Designing a minibinder against the phosphatase KdsC

An aspartate sits on a surface loop of our target, a negative charge right beside a patch of phenylalanines. The target is KdsC, the 3-deoxy-D-manno-octulosonate 8-phosphate phosphatase of a Marinimicrobia bacterium, and we approach it with an 82-residue minibinder. All the structures and binding outcomes here are computed, not measured.

Here is the target: MIDKIKLIITDVDGILTDGSIYIGKDGDEYKKFNVLDGAAVKYAQFAKIQIAVISGRYSDATTSRMKELGLNELCFQGALNKIKPYEEIRSKLNLDHHEIAYIGDDLIDIPVLEKVGFPICSNDAHEYVKKISKFCTDSNGGEGVFREVVEFILKSQGRFEETLNSIKEQIYKK

And here is the starting binder: GKKRNFRKFTKAERKKLRKKAEKLYKKVRKLVKEYEKDEAKKGTAAYDKLERDEDHLEFYLEEIDKGNQRVMRTALRFLKAN

Folding the sequences together gives this model.
């Protein structure tokens, strides 16, 4: 079940962030991302687990962060109907629902959470989202939710120590 | 990162959790089988919820048997809500 996961799809606001945005006088938007989640992208990639992003809100801050992490090609923003980008990603990667985990926190995430093989929510997710999720993180949004999920999946697949050793080798080589 | 400290389930607490989850699983599985006998009920929201609950409870029972503390916390929340 968890050993079949090949793709993690994550929401942005309320998962990779605490859901806060800073909006300036001229409409500039700033977000606070957690570096723990950024590091976890590498952990997942070493384990050959792909990552995609679906956000209901469009933000240049999200675009910049996803480009920095190398996730821009599977980052979909401005999607109030998250089923459309979900099916596009699934088709592109040729994956079944049972091979996909999705991390969400709010009502907009429910249609995708109801389809994936491993629906996940943050600790501070909406109660209806918690009801349909197989796993609820200990972390609140912005506190390293994505990192917690990656570690959980890798440990459940028996691949955490292998991934840790690969990271150690990469760090010490450079 | 700041980590919340959660008290671990004891062996006795795990057994109680396991028993409660199994009791609900048997009820849900019986209802799923009853819905499957009626073609008009397949594809309804009520049937979809029952199948989802059955799938969740199968996962919880497996992970409780493994002693997975994080999944046991999620299972407890699920059982309190159902």
């Amino acid at each position: 079940m968890i050993d079949k996961i090949k793709l993690i799809i994550t929401d942005v606001d309320g998962i990779l962030t605490d859901g806060s945005i800073y909006i300036g006088k001229d409409g500039d938007e700033y977000k606070k991302f957690n570096v723990l989640d950024g590091a976890a992208v590498k952990y997942a990639q070493f384990a050959k687990i792909q990552i995609a992003v679906i956000s209901g809100r469009y933000s240049d801050a999200t675009t910049s962060r996803m480009k920095e992490l190398g996730l821009n090609e599977l980052c979909f923003q401005g999607a109030l109907n998250k089923i459309k980008p979900y099916e596009e990603i699934r088709s592109k990667l040729n994956l079944d629902h049972h091979e996909i985990a999705y991390i969400g926190d709010d009502l907009i995430d429910i249609p995708v959470l109801e389809k994936v093989g491993f629906p996940i929510c943050s600790n501070d997710a909406h109660e209806y989202v918690k009801k349909i999720s197989k796993f609820c993180t200990d972390s609140n949004g912005g506190e390293g939710v994505f990192r917690e999920v990656v570690e959980f999946i890798l440990k459940s697949q028996g691949r955490f120590e292998e991934t840790l050793n690969s990271i150690k080798e990469q760090i010490y080589k450079k | 990162g700041k980590k919340r400290n959660f008290r671990k389930f004891t062996k006795a607490e795990r057994k109680k959790l396991r028993k409660k989850a199994e009791k609900l699983y048997k009820k849900v599985r019986k209802l799923v089988k009853e819905y499957e006998k009626d073609e008009a009920k397949k594809g309804t929201a009520a049937y979809d919820k029952l199948e989802r609950d059955e799938d969740h409870l199968e996962f919880y029972l497996e992970e409780i048997d493994k002693g997975n503390q994080r999944v046991m916390r999620t299972a407890l929340r699920f059982l309190k809500a159902n």

That aspartate is D138. The binder's third helix meets it with R70 and R73, while its second helix lies along the target's I132 to K134. We compare each mutant with the reference, meaning the best design so far.

We begin with H56I in helix 2 and R70T in helix 3. Together they seem favorable to predicted binding. I56 stays against the target's I132, giving up the histidine's hydrogen bond to that backbone. T70 trades salt bridges with the target's D138 and E148 for a hydrogen bond to D138 and a seat against F135 and T137. Compact side chains may suit both spots, though we cannot divide the credit. This mutant becomes the reference.

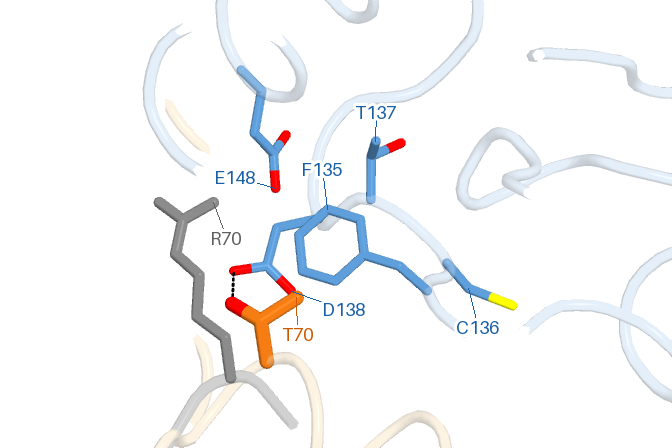
R70T, with the old side chain gray, the new one orange, and target residues including F135, T137, D138 and E148 blue. In every panel, a dashed line is a polar contact in that particular model; the text counts only contacts that most of the models share.

In the mutant with Y60W and T70K, the modelled interaction is preserved. On helix 2, W60 hydrogen-bonds to the target's backbone at K134, where the tyrosine uses S133. K70 restores salt bridges to the target's D138 and E148 but leaves T137. The exchanges may simply balance, and we keep the reference.

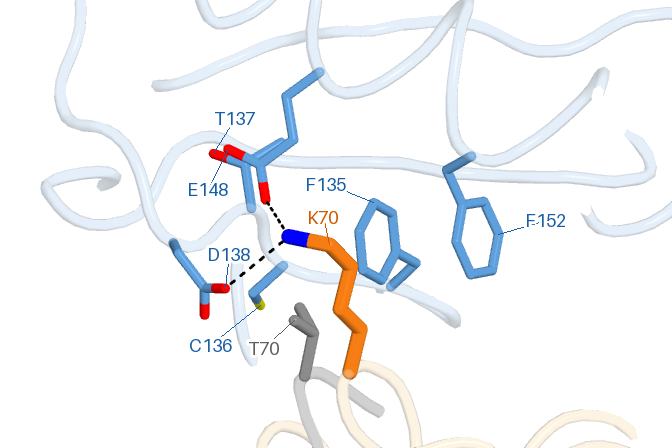
T70K beside the target's F135, D138, E148 and F152.

For the binder carrying R4S and T70Y, predicted association is strongly disfavored. In the binder's opening loop, serine loses the arginine's salt bridge to the target's E143 and its contact with N140. Y70 lies against the target's F135 and F152 but gives up the hydrogen bond to D138. Either loss could be responsible.

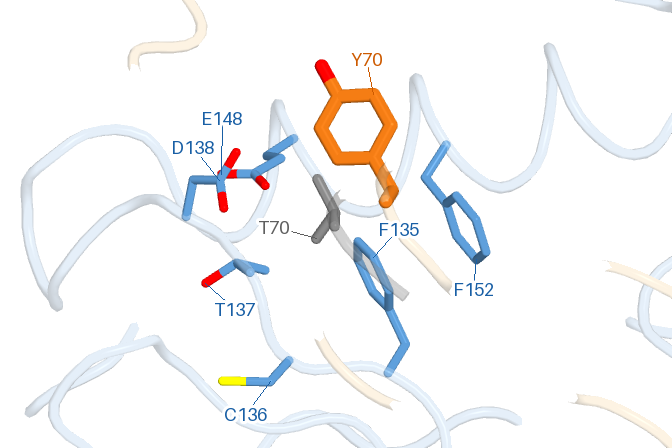
T70Y beside the target's F135, D138 and F152.

Now we make F6Q and A81L, and the prediction is no net effect on binding. Glutamine in the opening loop rests against the target's D138, as phenylalanine does. L81, at the end of helix 3, keeps the target's K131 and adds E127, to no apparent profit. Neither replacement is kept.

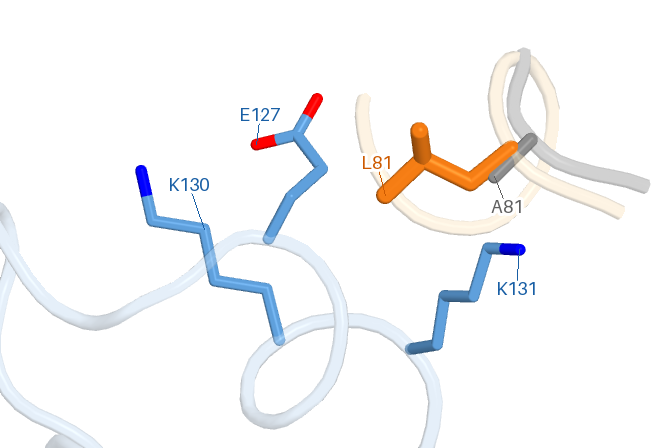
A81L with the target's E127, K130 and K131.

Placed in the reference, F59D and R73E seem highly unfavorable to predicted binding, and the mutant cannot be positioned reliably on the target. In the reference, F59 on helix 2 nestles among the target's F118, K134 and F152, and R73 pairs with D138. Presumably a carboxylate suits neither a greasy patch nor an acidic neighbor.

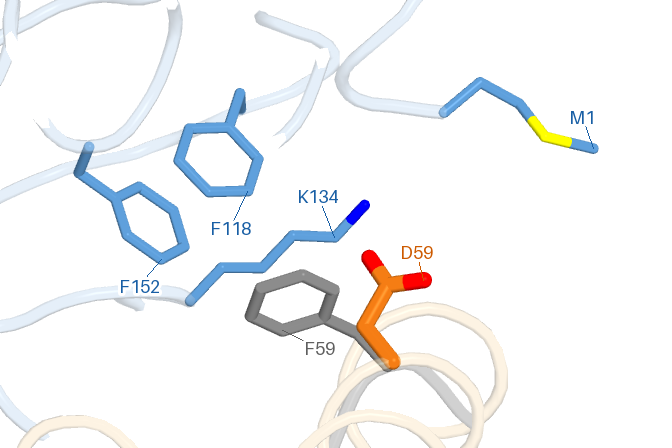
F59D, laid onto the reference pose, near the target's F118, K134 and F152.

In the I56Q mutant, the computed interaction is weakened. Glutamine leaves the target's I132 for K134, and the binder's R52 loses its salt bridge to the target's E114. Since this replacement comes alone, we can infer that a nonpolar fit against I132 is useful.

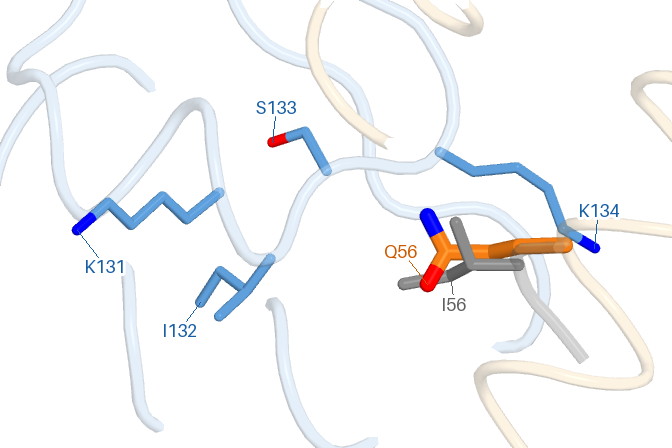
I56Q along the target's K131 to K134.

With D55P and R77K, association is predicted to be heavily disfavored. Proline removes the salt bridge from the binder's D55 to the target's K134 and may distort helix 2, where I56 slips off the target's I132. On helix 3, K77 gains a hydrogen bond to the target's N123 but still holds a positive charge near K130. The proline is the likelier cause, though it is not tested alone.

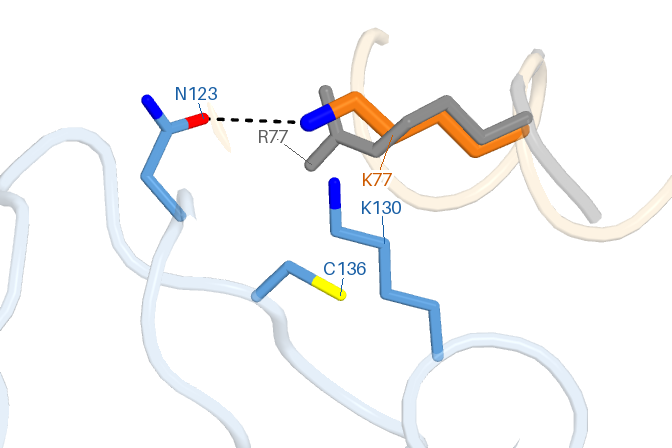
R77K among the target's N123, K130 and C136.

We change the binder by F6L alone, and expected binding stays about level. Leucine takes over the contact with the target's D138. The binder's R4 loses its salt bridge to the target's E143, apparently at little cost. The reference stands.

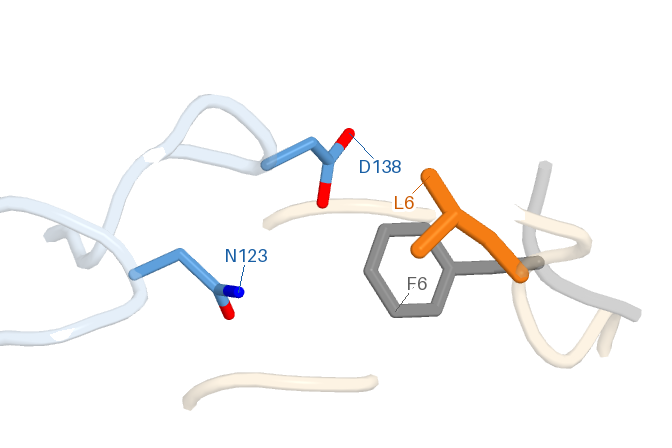
F6L near the target's N123 and D138.

R77Q, placed in the reference, appears favorable to modelled binding. The arginine sits close to the target's K130, positive against positive, whereas glutamine only grazes K130 and C136. No new bond appears, so the gain plausibly comes from relieving repulsion. We carry Q77 forward in a new reference.

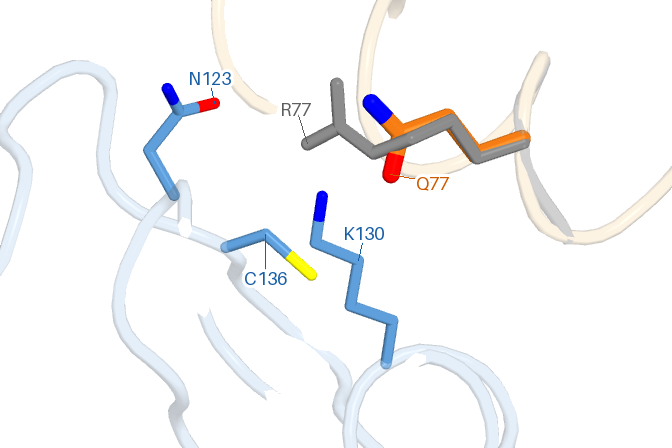
R77Q among the target's N123, K130 and C136.

In the mutant with K30A and E63F, the predicted interaction is strengthened. Position 30, on helix 1, makes no lasting contact with the target before or after. Nor does E63 on helix 2, but phenylalanine there reaches the target's F152 and S156. Extending the hydrophobic interface is the likely explanation, although the pair is not separated. Both replacements join the reference.

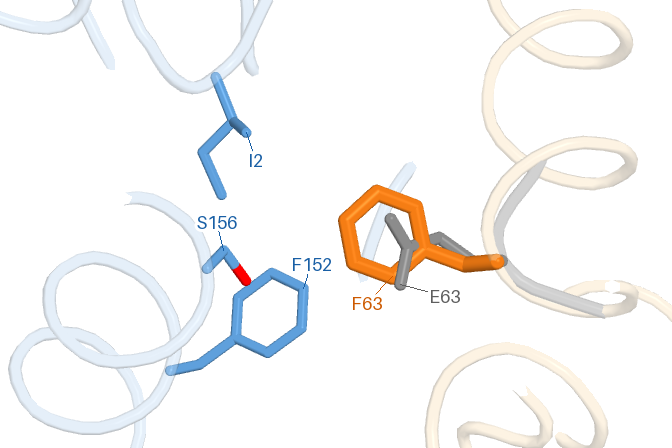
E63F with the target's I2, F152 and S156.

For the binder carrying D55N and A81G, computed association is sharply disfavored, and no trustworthy bound arrangement emerges. In the reference, D55 pairs with the target's K134 and A81 touches K131. Asparagine keeps roughly the aspartate's shape without its charge, while glycine removes a methyl group and may fray the helix end. Both could contribute.

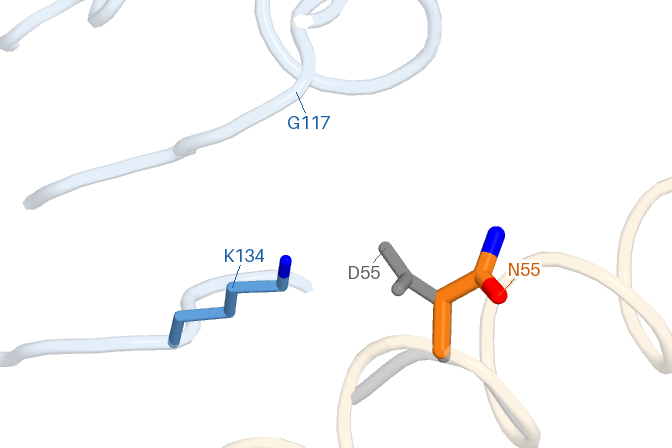
D55N, laid onto the reference pose, near the target's G117 and K134.

Next come K3R and N68G, both in binder loops, and what follows is a large predicted impairment. K3 lies against the target's D138 and E148, which arginine merely brushes. Glycine loses the asparagine's light touch on the target's F135 and F152, and the binder's F63 shifts from F152 and S156 to I2. The direct changes look too small to explain so much, so that shift may matter.

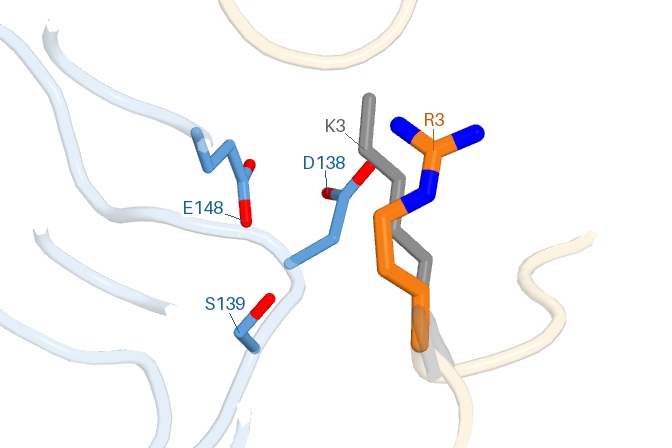
K3R beside the target's D138, S139 and E148.

It seems that I56M is unfavorable to modelled binding. Methionine keeps the target's I132 and K134 and adds S133, while the binder's F78 loses the target's K131. These contacts offer no clear explanation, but with glutamine also falling short, isoleucine's compact, branched shape may be what fits.

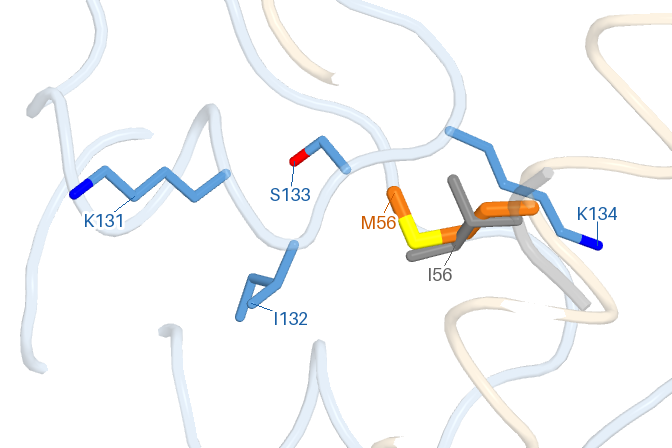
I56M along the target's K131 to K134.

In the mutant with R4L and T74W, the expected interaction is greatly weakened, leaving the binder's placement uncertain. Leucine cannot make R4's salt bridge to the target's E143. In the reference, T74 on helix 3 sits against the target's F135 and C136 and hydrogen-bonds to the C136 backbone. Tryptophan is probably too bulky for so close an approach.

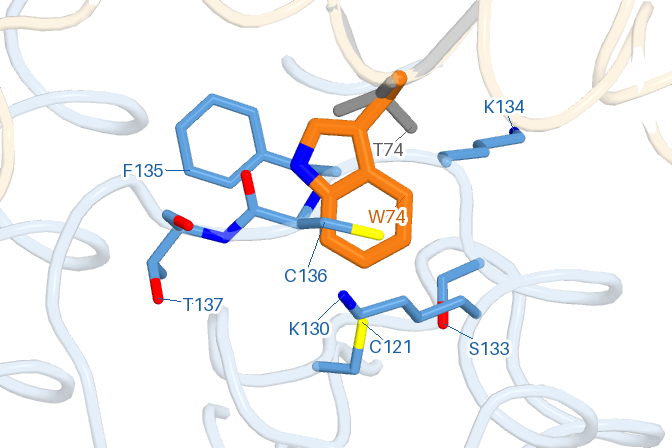
T74W, laid onto the reference pose, with target residues including F135, C136 and T137.

For the binder carrying R52H, predicted association is disfavored relative to the reference. On helix 2, histidine still touches the target's E114 and gains a hydrogen bond to the backbone of I132, but the salt bridge with E114 is gone. The charge pair seems to be worth more than the new bond.

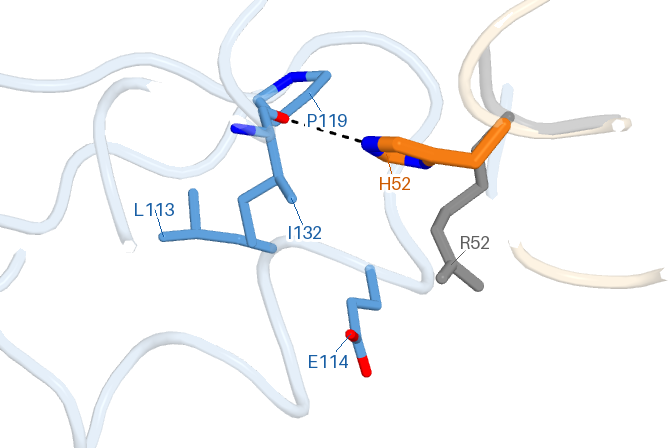
R52H with the target's L113, E114, P119 and I132.

We make the replacement F6H, with no net effect on computed binding. Histidine stays against the target's D138 and hydrogen-bonds to its backbone, while the binder's R73 gains hydrogen bonds to the target's N123 and T137. Such bonds may only replace ones made with water. We stay with F6.

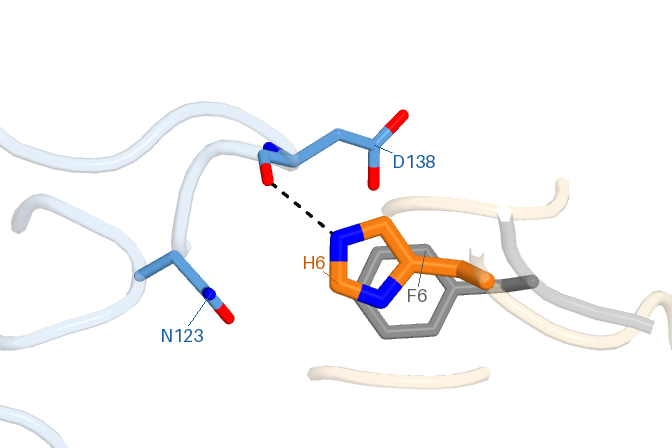
F6H near the target's N123 and D138.

Together, K2S and F63G look very unfavorable to predicted binding. In the opening loop, serine settles against the target's E143, which the lysine only skims. Glycine gives up the ring's contacts with the target's F152 and S156 and may loosen helix 2. That fits the earlier suggestion that F63 is valuable, though again it changes in company.

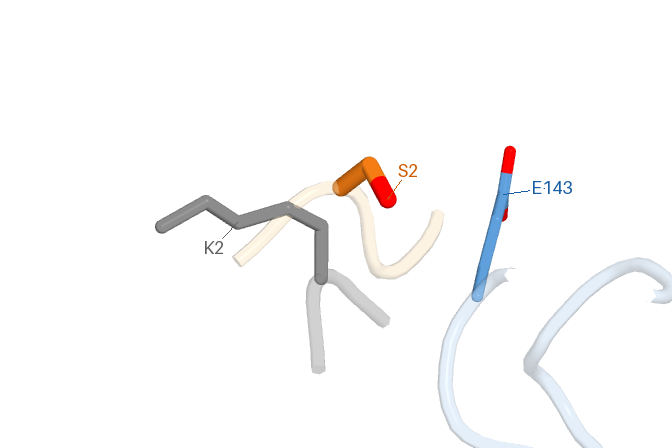
K2S beside the target's E143.

In the mutant with F6L and F59Y, the modelled interaction is much weakened. L6 still meets the target's D138 and is harmless alone in an earlier reference, so suspicion falls on the tyrosine. Y59 hydrogen-bonds to the target's K134 backbone and touches I2 but loses F152, while the binder's F63 leaves the target's S156. The added hydroxyl may pull the ring out of its hydrophobic seat.

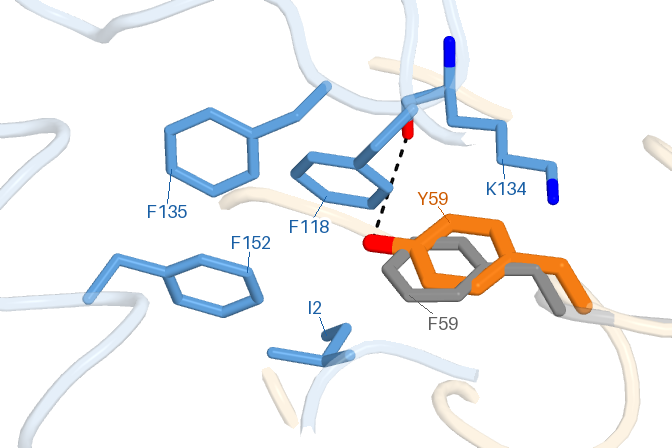
F59Y among the target's I2, F118, K134, F135 and F152.

The best design overall carries K30A, H56I, E63F, R70T and R77Q. It is predicted to bind far better than the start, with a confidently modelled interface.

Here is its sequence: GKKRNFRKFTKAERKKLRKKAEKLYKKVRALVKEYEKDEAKKGTAAYDKLERDEDILEFYLEFIDKGNQTVMRTALQFLKAN

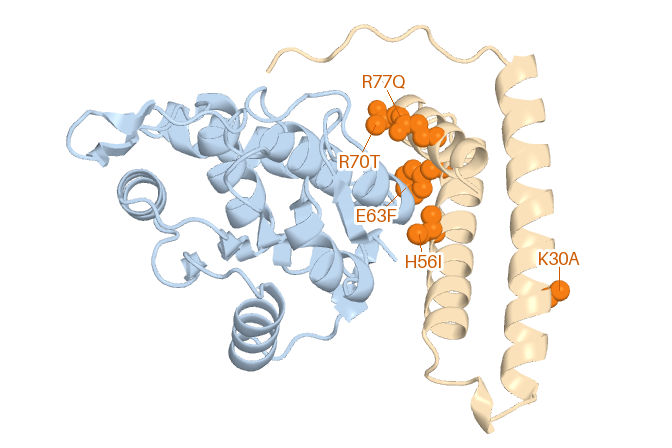
The whole final complex, with the target pale blue, the binder pale orange, and side chains that differ from the start as orange spheres.

So what does this target want from a binder? The predictions favor a hydrophobic face on helix 2: isoleucine at 56 against the target's I132, phenylalanine at 59 against F118 and F152, and probably another at 63 against F152 and S156. Alongside, they favor complementary charges, with the binder's R52, D55 and R73 facing the target's E114, K134 and D138 respectively.

On helix 3, they favor small hydrogen-bonding threonines at 70 and 74, although lysine at 70 is tolerated together with W60, and a neutral glutamine at 77, near the target's K130. Binder position 6 accepts varied side chains, while K3, R4 and N68 are safest left alone, on the evidence of paired replacements only. The predictions argue against polar groups at 59, bulky rings at 70 or 74, positive charge at 77, and giving up the charges at 52 and 55.